Researcher: The site mixes exposed hydrophobic side chains with many acidic ones, so a binder has to cover the greasy parts without stranding charges that water would otherwise solvate. The target is a DUF2185 domain-containing protein from a Planctomycetota bacterium, and the binder is a nanobody, numbered sequentially along its chain.

Target sequence: MSDHSTVWPFDEPSNVAVYTSTHVMRAGLPVLLVTHDDGDGAWQFHYGGDVEDVDAMIVALASVLKLHPELSELADLPYGWKAERESPEHPWVRKPRVDS

Starting nanobody: QVQLVESGGGLVQAGGSLRLSCAASGRTDSILAVGWFRQAPGKERDIVAAIELYGDSTYYADSVKGRFTISRDNAKNTVYLQMNSLKPEDTAVYYCNAALKSDNTRGFSSSWGQGTQVTVSS

Modelled complex:
């Protein structure tokens, strides 16, 4: 029996690799930028500011959702799109990525 | 830009060892982190181990701690997964994945390998 006995919200499995940074996973900063890349279908979760090479992390999708469960609302973000918000109190704005 | 090729899989008896390699080519100076993942038939793909190349931090899933070791070699173009004390439940296709530096300073790009089969017989 899994820890999420209800429906898992993403098309990808809970243990799929996702990219994030120490800002999100270790410093506790909110997620303000989410991308669903059209090249390999990878998800990224970022605090919205600049990230440095030393901040890069690969984790399971479920690990990010455990810290930030509100991100489940973005499970339907299409391939090649991003979502941004100014703060956790602001709504997400979704748009196609211009760099793909 | 970056291509990843896994090798070193095979059939091994329980208690045995295998060393997996994730060989990178192309713009290998862009690699920031590498993870090993595995997927058994009918199961979700699980993170196994990861290494952050600039920070030198490592991560291991609880199920492999003390048995598996992730490491890097050859000017950081190859990442290894040394798998000791193998169990039948370690049977899976093993994939490597890389987080890559990108022009977008707020995020990363990524690359997956095609996978290598590990089969542990009882």
């Amino acid at each position: 029996m899994s820890d999420h006995s209800t429906v898992w919200p993403f098309d990808e499995p809970s243990n799929v690799a996702v990219y994030t940074s120490t800002h999100v996973m270790r410093a506790g900063l909110p997620v303000l930028l989410v991308t669903h890349d059209d090249g390999d279908g990878a998800w990224q979760f970022h605090y919205g500011g600049d990230v440095e090479d030393v901040d890069a992390m690969i984790v399971a999708l479920a690990s990010v959702l455990k810290l930030h469960p509100e991100l489940s609302e973005l499970a339907d973000l299409p391939y090649g799109w991003k979502a941004e918000r100014e703060s956790p109190e602001h709504p997400w704005v979704r748009k196609p990525r211009v760099d793909s | 830009q970056v291509q990843l090729v896994e090798s070193g899989g095979g059939l091994v008896q329980a208690g045995g060892s295998l060393r997996l390699s994730c060989a990178a080519s192309g713009r290998t100076d862009s690699i920031l982190a590498v993870g090993w993942f595995r997927q058994a038939p009918g199961k979700e793909r699980d993170i196994v181990a990861a290494i952050e190349l600039y920070g030198d931090s490592t991560y291991y899933a609880d199920s492999v701690k003390g048995r598996f070791t992730i490491s890097r070699d050859n000017a950081k173009n190859t990442v290894y997964l040394q798998m000791n004390s193998l169990k039948p439940e370690d049977t899976a296709v093993y994939y490597c994945n890389a987080a890559l530096k990108s022009d977008n300073t707020r995020g990363f790009s990524s690359s997956w390998g095609q996978g290598t089969q590990v089969t542990v017989s009882s």

Modeller: All structures and binding effects here are model predictions, and experiments might show something different.

Researcher: Step 1 is F108N+S109K in CDR3. Phe108 rests against the target's His46, Val51 and Ala56, with a backbone hydrogen bond to Gln44, which Ser109 only grazes. What happens?

Modeller: The variant ranks worse, so the starting design remains the current lead. No reliable binding pose emerges. A small polar asparagine probably cannot replace the ring's packing, though the lysine may share the blame.

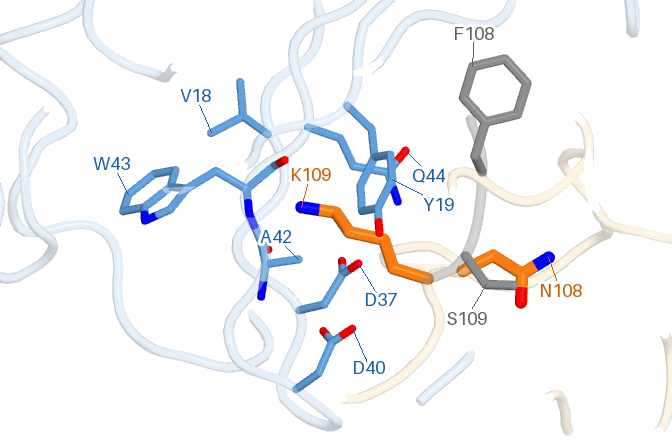
F108N+S109K, overlaid on the earlier design's pose near target Tyr19, Asp40 and Gln44, with old side chains gray, new ones orange and target residues blue. Each close-up shows one of several predicted models, with close polar atoms joined by dashes; a bond that most other predictions lack is treated as absent in the text.

Researcher: What about A33G+A98S? Ala33 in CDR1 touches target Ile58, and Ala98 in CDR3 brushes target Tyr19.

Modeller: That is expected to be a weaker binder, and its placement is uncertain. Both mutations reduce hydrophobic character and glycine adds flexibility, any of which could matter.

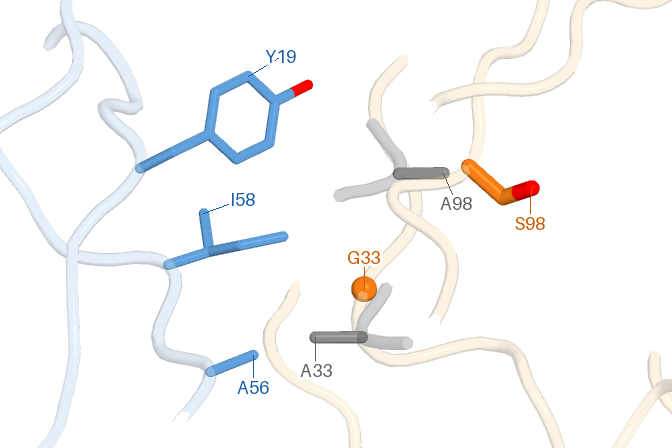
A33G+A98S beside target Tyr19, Ala56 and Ile58.

Researcher: Lys101 in CDR3 forms a salt bridge with target Asp53. How does K101T do?

Modeller: It is predicted to bind more weakly, with no dependable pose. Threonine is short and neutral, so losing the charge pair is the likely cause.

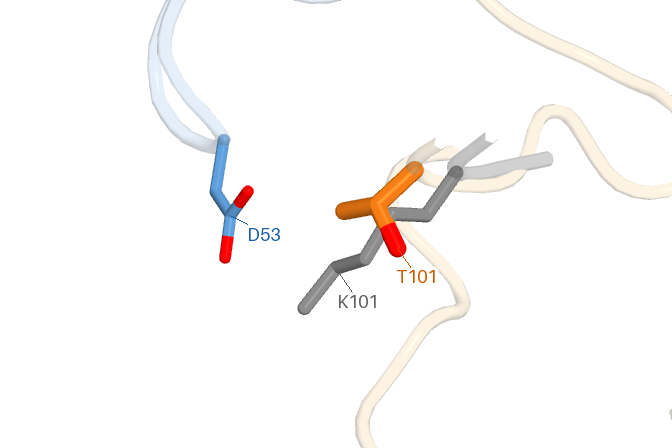
K101T next to target Asp53.

Researcher: Next is E52R+N97L+G107L. Glu52 in CDR2 forms a salt bridge with target Arg26 and touches Met57. In CDR3, Asn97 hydrogen-bonds to target Tyr19, while Gly107 skims Gln44, His46 and Val51.

Modeller: This is predicted to bind far more tightly and becomes the current lead. Arg52 hydrogen-bonds to the target backbone at Val54 and Ala56, despite lying near the like-charged Arg26. Leu97 packs against target Tyr19, and Leu107 reaches Leu33 and Thr35. Framework Ile47 also gains hydrogen bonds to target Asn15. The new packing and backbone bonds plausibly outweigh the lost salt bridge, but this step cannot divide the credit.

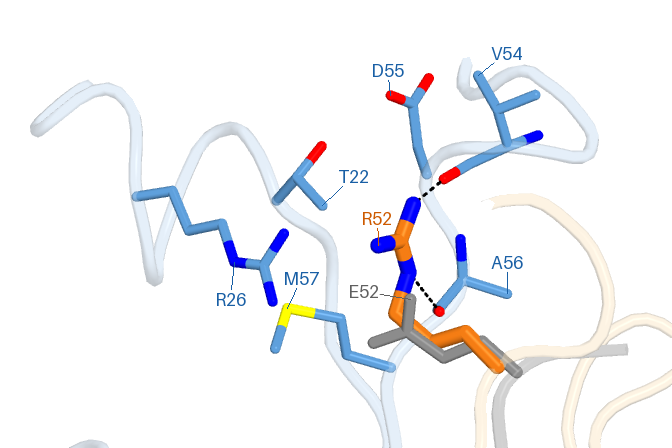
E52R among target Arg26, Val54, Ala56 and Met57.

Researcher: From there, consider R52F+N104D+F108W. Arg52 holds the target backbone, Asn104 in CDR3 hardly meets target Asp99, and Phe108 covers target His46, Val51 and Ala56.

Modeller: It ranks far worse. Phe52 lies against target Met57 and Ile58 but cannot make arginine's hydrogen bonds. Asp104 has no lasting contact, while Trp108 keeps the old partners and adds target Tyr19. The binder's Ile47 and Ala50 lose contacts too. The missing bonds may matter, as may extra negative charge near an acidic surface.

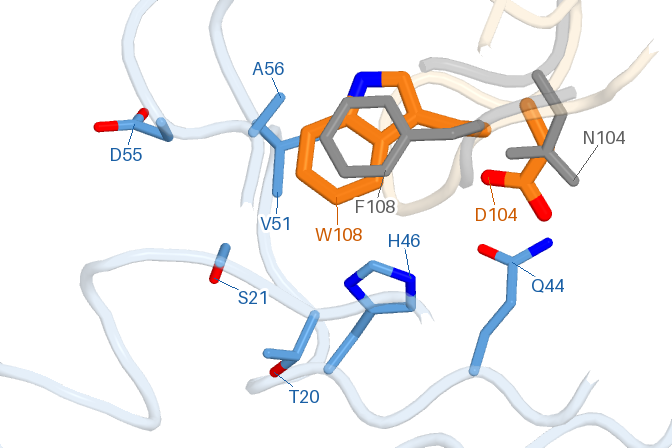
F108W+N104D with target Gln44, His46, Val51 and Ala56.

Researcher: And T105S+L107F? Thr105 in CDR3 hydrogen-bonds to target Asp50 and pairs backbones with Val51. Leu107 sits on target Leu33 and Thr35.

Modeller: The pair is predicted to bind worse. Ser105 preserves threonine's contacts, but Phe107 leaves its predecessor's partners for target Arg97. That suggests the ring fits poorly there, although the serine is not tested separately.

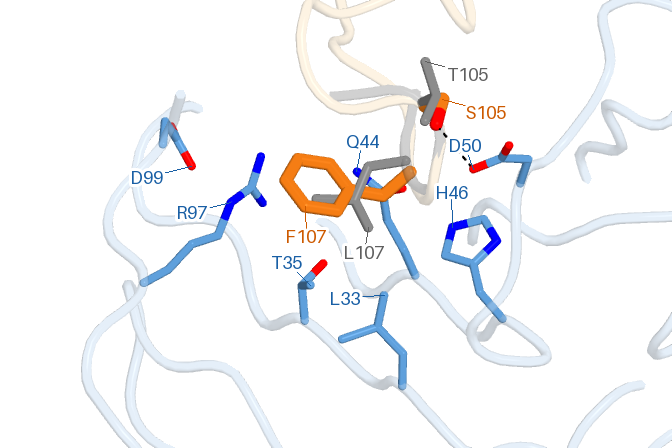
L107F+T105S near target Leu33, Thr35, Asp50 and Arg97.

Researcher: Asn104 makes only glancing contact with target Asp99. What does N104Y do?

Modeller: It gives what is expected to be a much weaker binder, without a trustworthy pose. The contacts don't explain this; perhaps the loop's shape depends on asparagine.

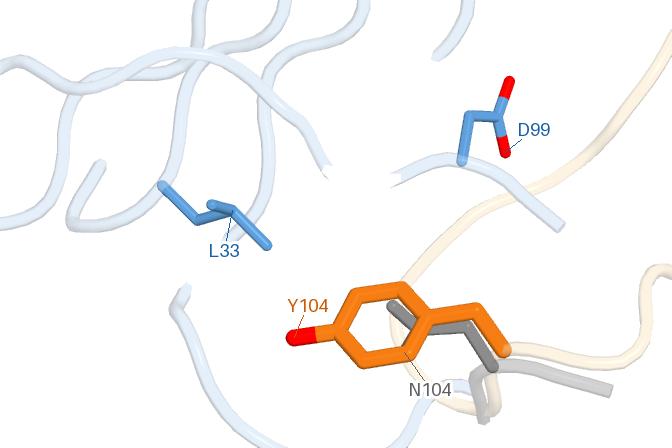
N104Y near target Leu33 and Asp99.

Researcher: L107G restores the original glycine where leucine meets target Leu33 and Thr35. What follows?

Modeller: The reversion ranks worse. Gly107 again only skims the target, the binder's Ile47 loses some of its hold on target Asn15, and Thr105 stops packing against target Asp50. This isolates a contribution from Leu107, probably through filling space. The drop is smaller than the gain in step 4, hinting that Arg52, Leu97 or both also help.

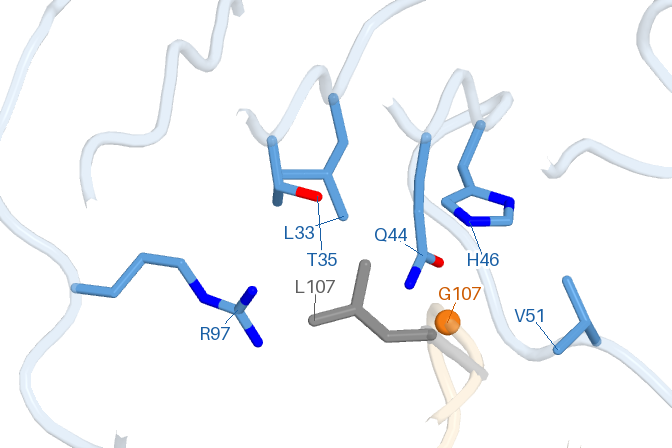
L107G beside target Leu33, Thr35, His46 and Val51.

Researcher: How about R52L+T105F? Arg52 bonds to the backbone of target Val54 and Ala56, and Thr105 to target Asp50 and Val51.

Modeller: That variant is predicted to bind much more weakly and finds no convincing pose. Neither new side chain can donate a hydrogen bond, so two polar anchors are probably weakened together.

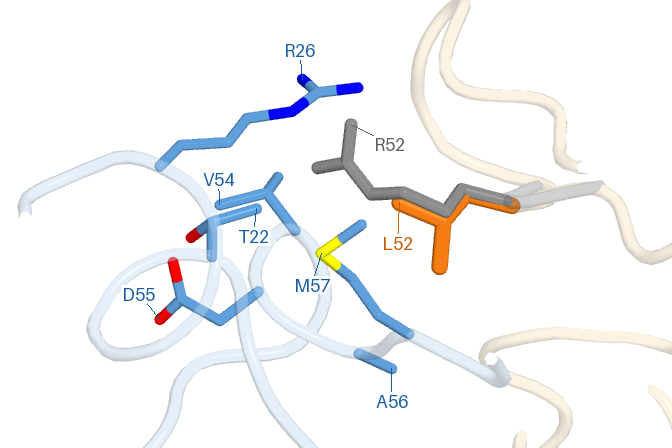
R52L, overlaid on the earlier design's pose, by target Arg26, Val54 and Ala56.

Researcher: Ser110 in CDR3 touches target Tyr19 and hydrogen-bonds to Asp40. What comes of S110R?

Modeller: It is predicted to bind better and takes over as the current lead. Arg110 keeps the contact with target Tyr19, reaches Ala42, and forms salt bridges with Asp37 and Asp40. A long, positive side chain appears well matched to this acidic cluster.

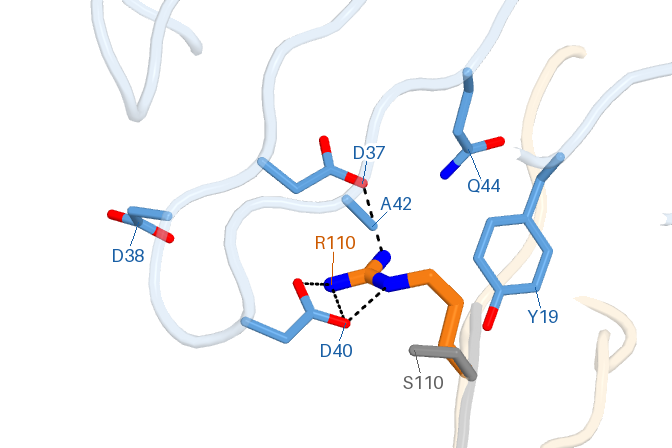
S110R with target Tyr19, Asp37, Asp40 and Ala42.

Researcher: Now take L32K+S57D+R110Y. Leu32 in CDR1 lies against target Asp53 and Ala56, Ser57 in CDR2 hydrogen-bonds to target Arg26, and Arg110 pairs with the two aspartates.

Modeller: The combination ranks far worse, and its pose is unresolved. Tyrosine cannot form those salt bridges, and lysine puts a charge where leucine packed. Whatever Asp57 might gain from target Arg26 apparently does not compensate.

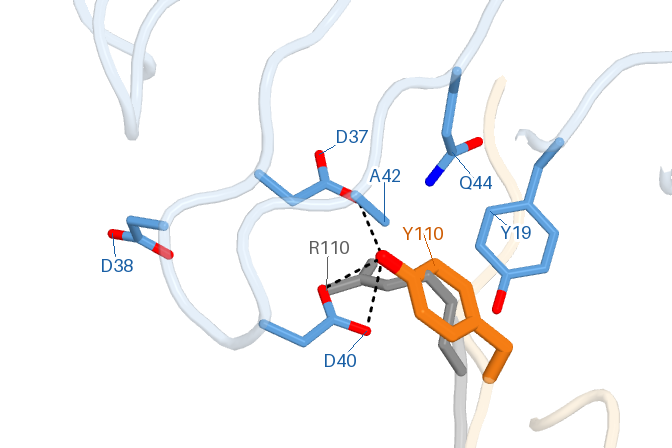
R110Y near target Tyr19, Asp37 and Asp40.

Researcher: In the current lead, Arg106 in CDR3 runs along target Leu33, Gly48 and Gly49 and forms a salt bridge with Glu84, close to the like-charged Lys82. What about R106G?

Modeller: Binding is predicted to be much worse. Gly106 keeps no steady contact. Across the interface, the binder's Ile47 loses its backbone pairing with target Asn15 and Tyr59 leaves target Val59, although Phe37 picks up target Ala17. The arginine seems to help seat the whole nanobody, and glycine may also loosen the loop.

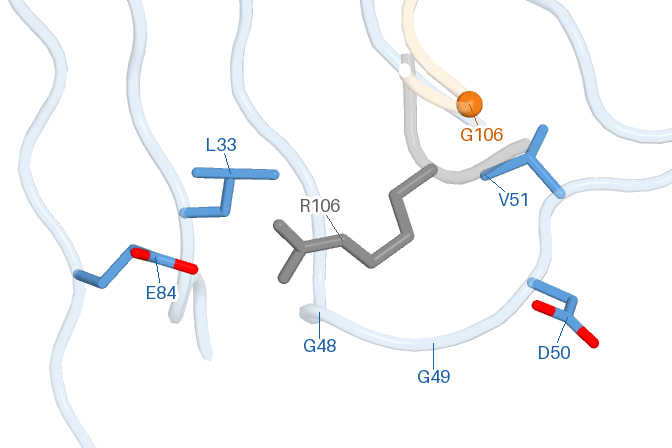
R106G by target Leu33, Gly48, Gly49 and Glu84.

Researcher: Next comes Y54S+S57R+A99S. Tyr54 in CDR2 covers target Asp53 and Val54, Ser57 bonds to target Arg26, and Ala99 in CDR3 touches target Tyr19 and Ile58.

Modeller: A much weaker binder is expected. Ser54 keeps the same neighbours with a smaller side chain, Ser99 scarcely reaches its partners, and Arg57 brings positive charge near target Arg26. Repulsion and thinner packing may both contribute. Unlike Arg52, this arginine makes no compensating backbone bonds.

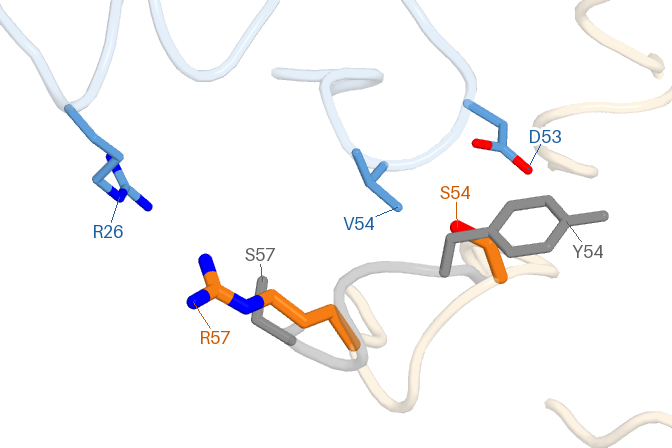
Y54S+S57R with target Arg26, Asp53 and Val54.

Researcher: What of R52F+Y54K+T105P? Arg52 bonds to the target backbone, Tyr54 rests on target Asp53 and Val54, and Thr105 bonds to target Asp50 and Val51.

Modeller: It ranks worse. Phe52 again trades hydrogen bonds for packing on target Met57 and Ile58. Lys54 keeps tyrosine's neighbours without forming a salt bridge. Pro105 retains the backbone pairing but loses the bond to target Asp50. A new bond from the binder's Tyr59 to target Ser63 seemingly falls short of repaying these losses.

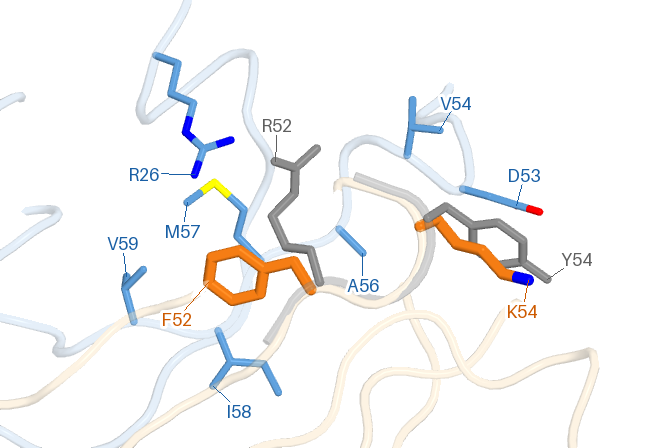
R52F+Y54K among target Asp53, Val54, Met57 and Ile58.

Researcher: And G35L+S57R+T105I? Gly35 in CDR1 grazes target Ile58, while Ser57 and Thr105 hydrogen-bond to target Arg26 and Asp50, respectively.

Modeller: This set is predicted to bind far more weakly, with no credible placement. Leucine may crowd the space glycine leaves, Arg57 may repel target Arg26, and isoleucine lacks threonine's hydroxyl. These effects cannot be separated here.

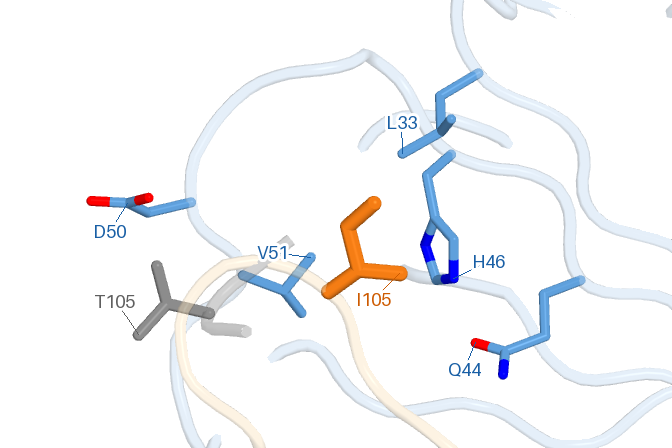
T105I, overlaid on the earlier design's pose, near target Asp50 and Val51.

Researcher: Y59T+F108E replaces two aromatic residues: Tyr59 in CDR2, on target Val59, and Phe108, on target His46, Val51 and Ala56. How does it fare?

Modeller: It ranks far worse, and no pose can be trusted. Burying glutamate on a largely nonpolar patch is likely costly, and threonine may be too short to stand in for tyrosine.

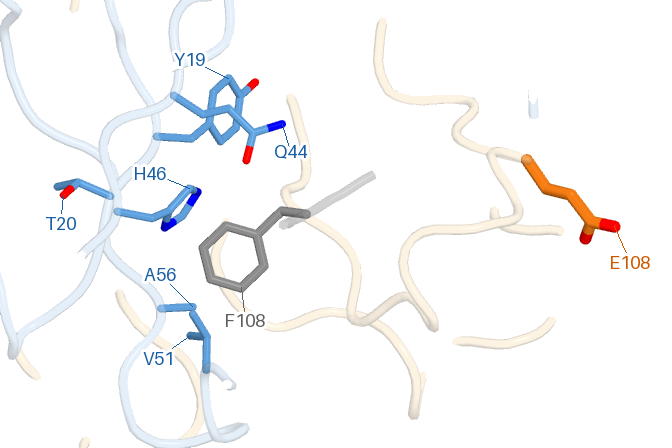
F108E, overlaid on the earlier design's pose, by target His46, Val51 and Ala56.

Researcher: Consider S57W+L107I. Ser57 has its hydrogen bond to target Arg26, and Leu107 contacts target Leu33 and Thr35.

Modeller: This is expected to be a stronger binder, and it becomes the current lead. Trp57 gives up the hydrogen bond and spreads over target Met57, Ile58 and Val59. Ile107 keeps target Leu33 and exchanges Thr35 for His46. Framework Asp46 gains a bond to target Asn15, while the binder's Arg52 and Ala99 lose contact with target Met57 and Ile58, respectively. Covering that hydrophobic strand is a plausible benefit, but either mutation could be responsible.

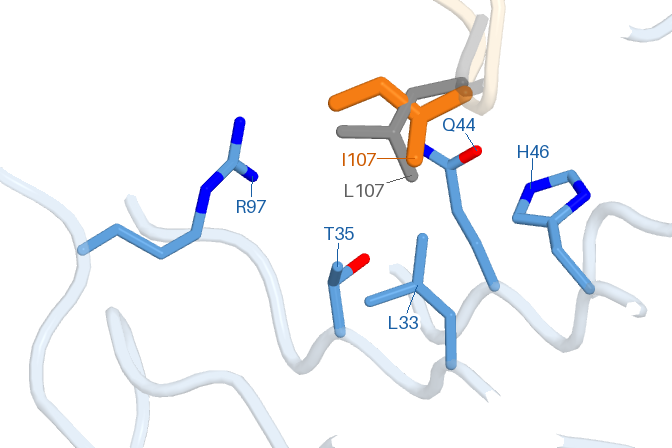
L107I among target Leu33, Thr35 and His46.

Researcher: Arg110 touches target Tyr19 and pairs with Asp37 and Asp40, though it also lies near the positive Arg97. What does R110T do?

Modeller: It is predicted to bind more weakly. Thr110 touches target Tyr19 and hydrogen-bonds to Asp40, much as serine did, but the salt bridges are gone. They appear to be worth more than relief from the nearby like charge.

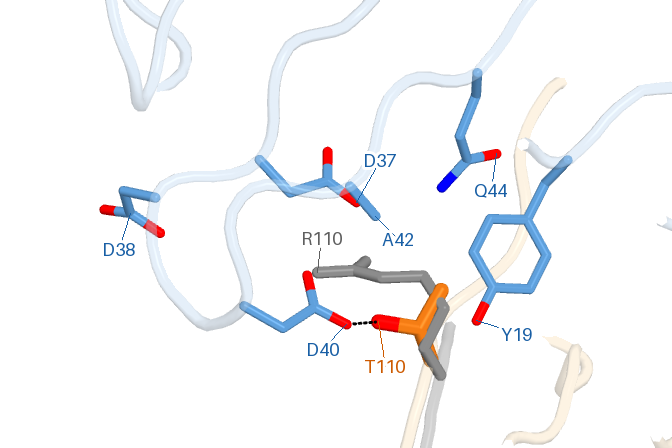
R110T beside target Tyr19, Asp37 and Asp40.

Researcher: Which design comes out best overall?

Modeller: The one from step 17, carrying E52R+S57W+N97L+G107I+S110R relative to the start. It is predicted to bind far better than the starting nanobody, with a confidently modelled interface.

Its sequence: QVQLVESGGGLVQAGGSLRLSCAASGRTDSILAVGWFRQAPGKERDIVAAIRLYGDWTYYADSVKGRFTISRDNAKNTVYLQMNSLKPEDTAVYYCLAALKSDNTRIFSRSWGQGTQVTVSS

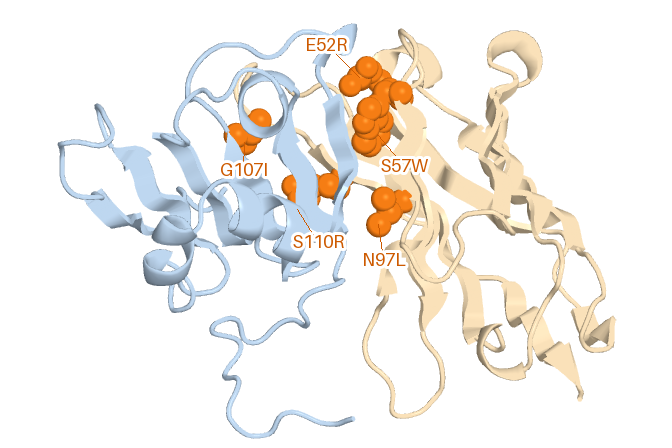
The whole final complex, with the target pale blue, the binder pale orange and side chains that differ from the start as orange spheres.

Researcher: So what does this target want from a binder?

Modeller: The predictions favor positive side chains facing its acidic residues: binder Lys101 at target Asp53, and binder Arg110 at target Asp37 and Asp40. They also favor a long arginine at binder position 106, lying along target Leu33, Gly48 and Gly49, and an aliphatic side chain at 107 against target Leu33. Each of those positions has support from a single mutation.

Evidence from combined mutations is less direct. It favors binder Phe108 over target His46, Val51 and Ala56, and hydrophobic cover for the target's Met57 to Val59 strand from binder Trp57 and Leu97. It also favors hydrogen-bond donors, with binder Arg52 reaching the target backbone and Thr105 reaching target Asp50.

The predictions argue against neutralizing the binder's Lys101 or Arg110, shrinking positions 106 or 107 to glycine, or putting tyrosine at 104. More tentatively, they discourage polar residues at 108, nonpolar ones at 52 or 105, phenylalanine at 107, and arginine at 57 beside the target's Arg26.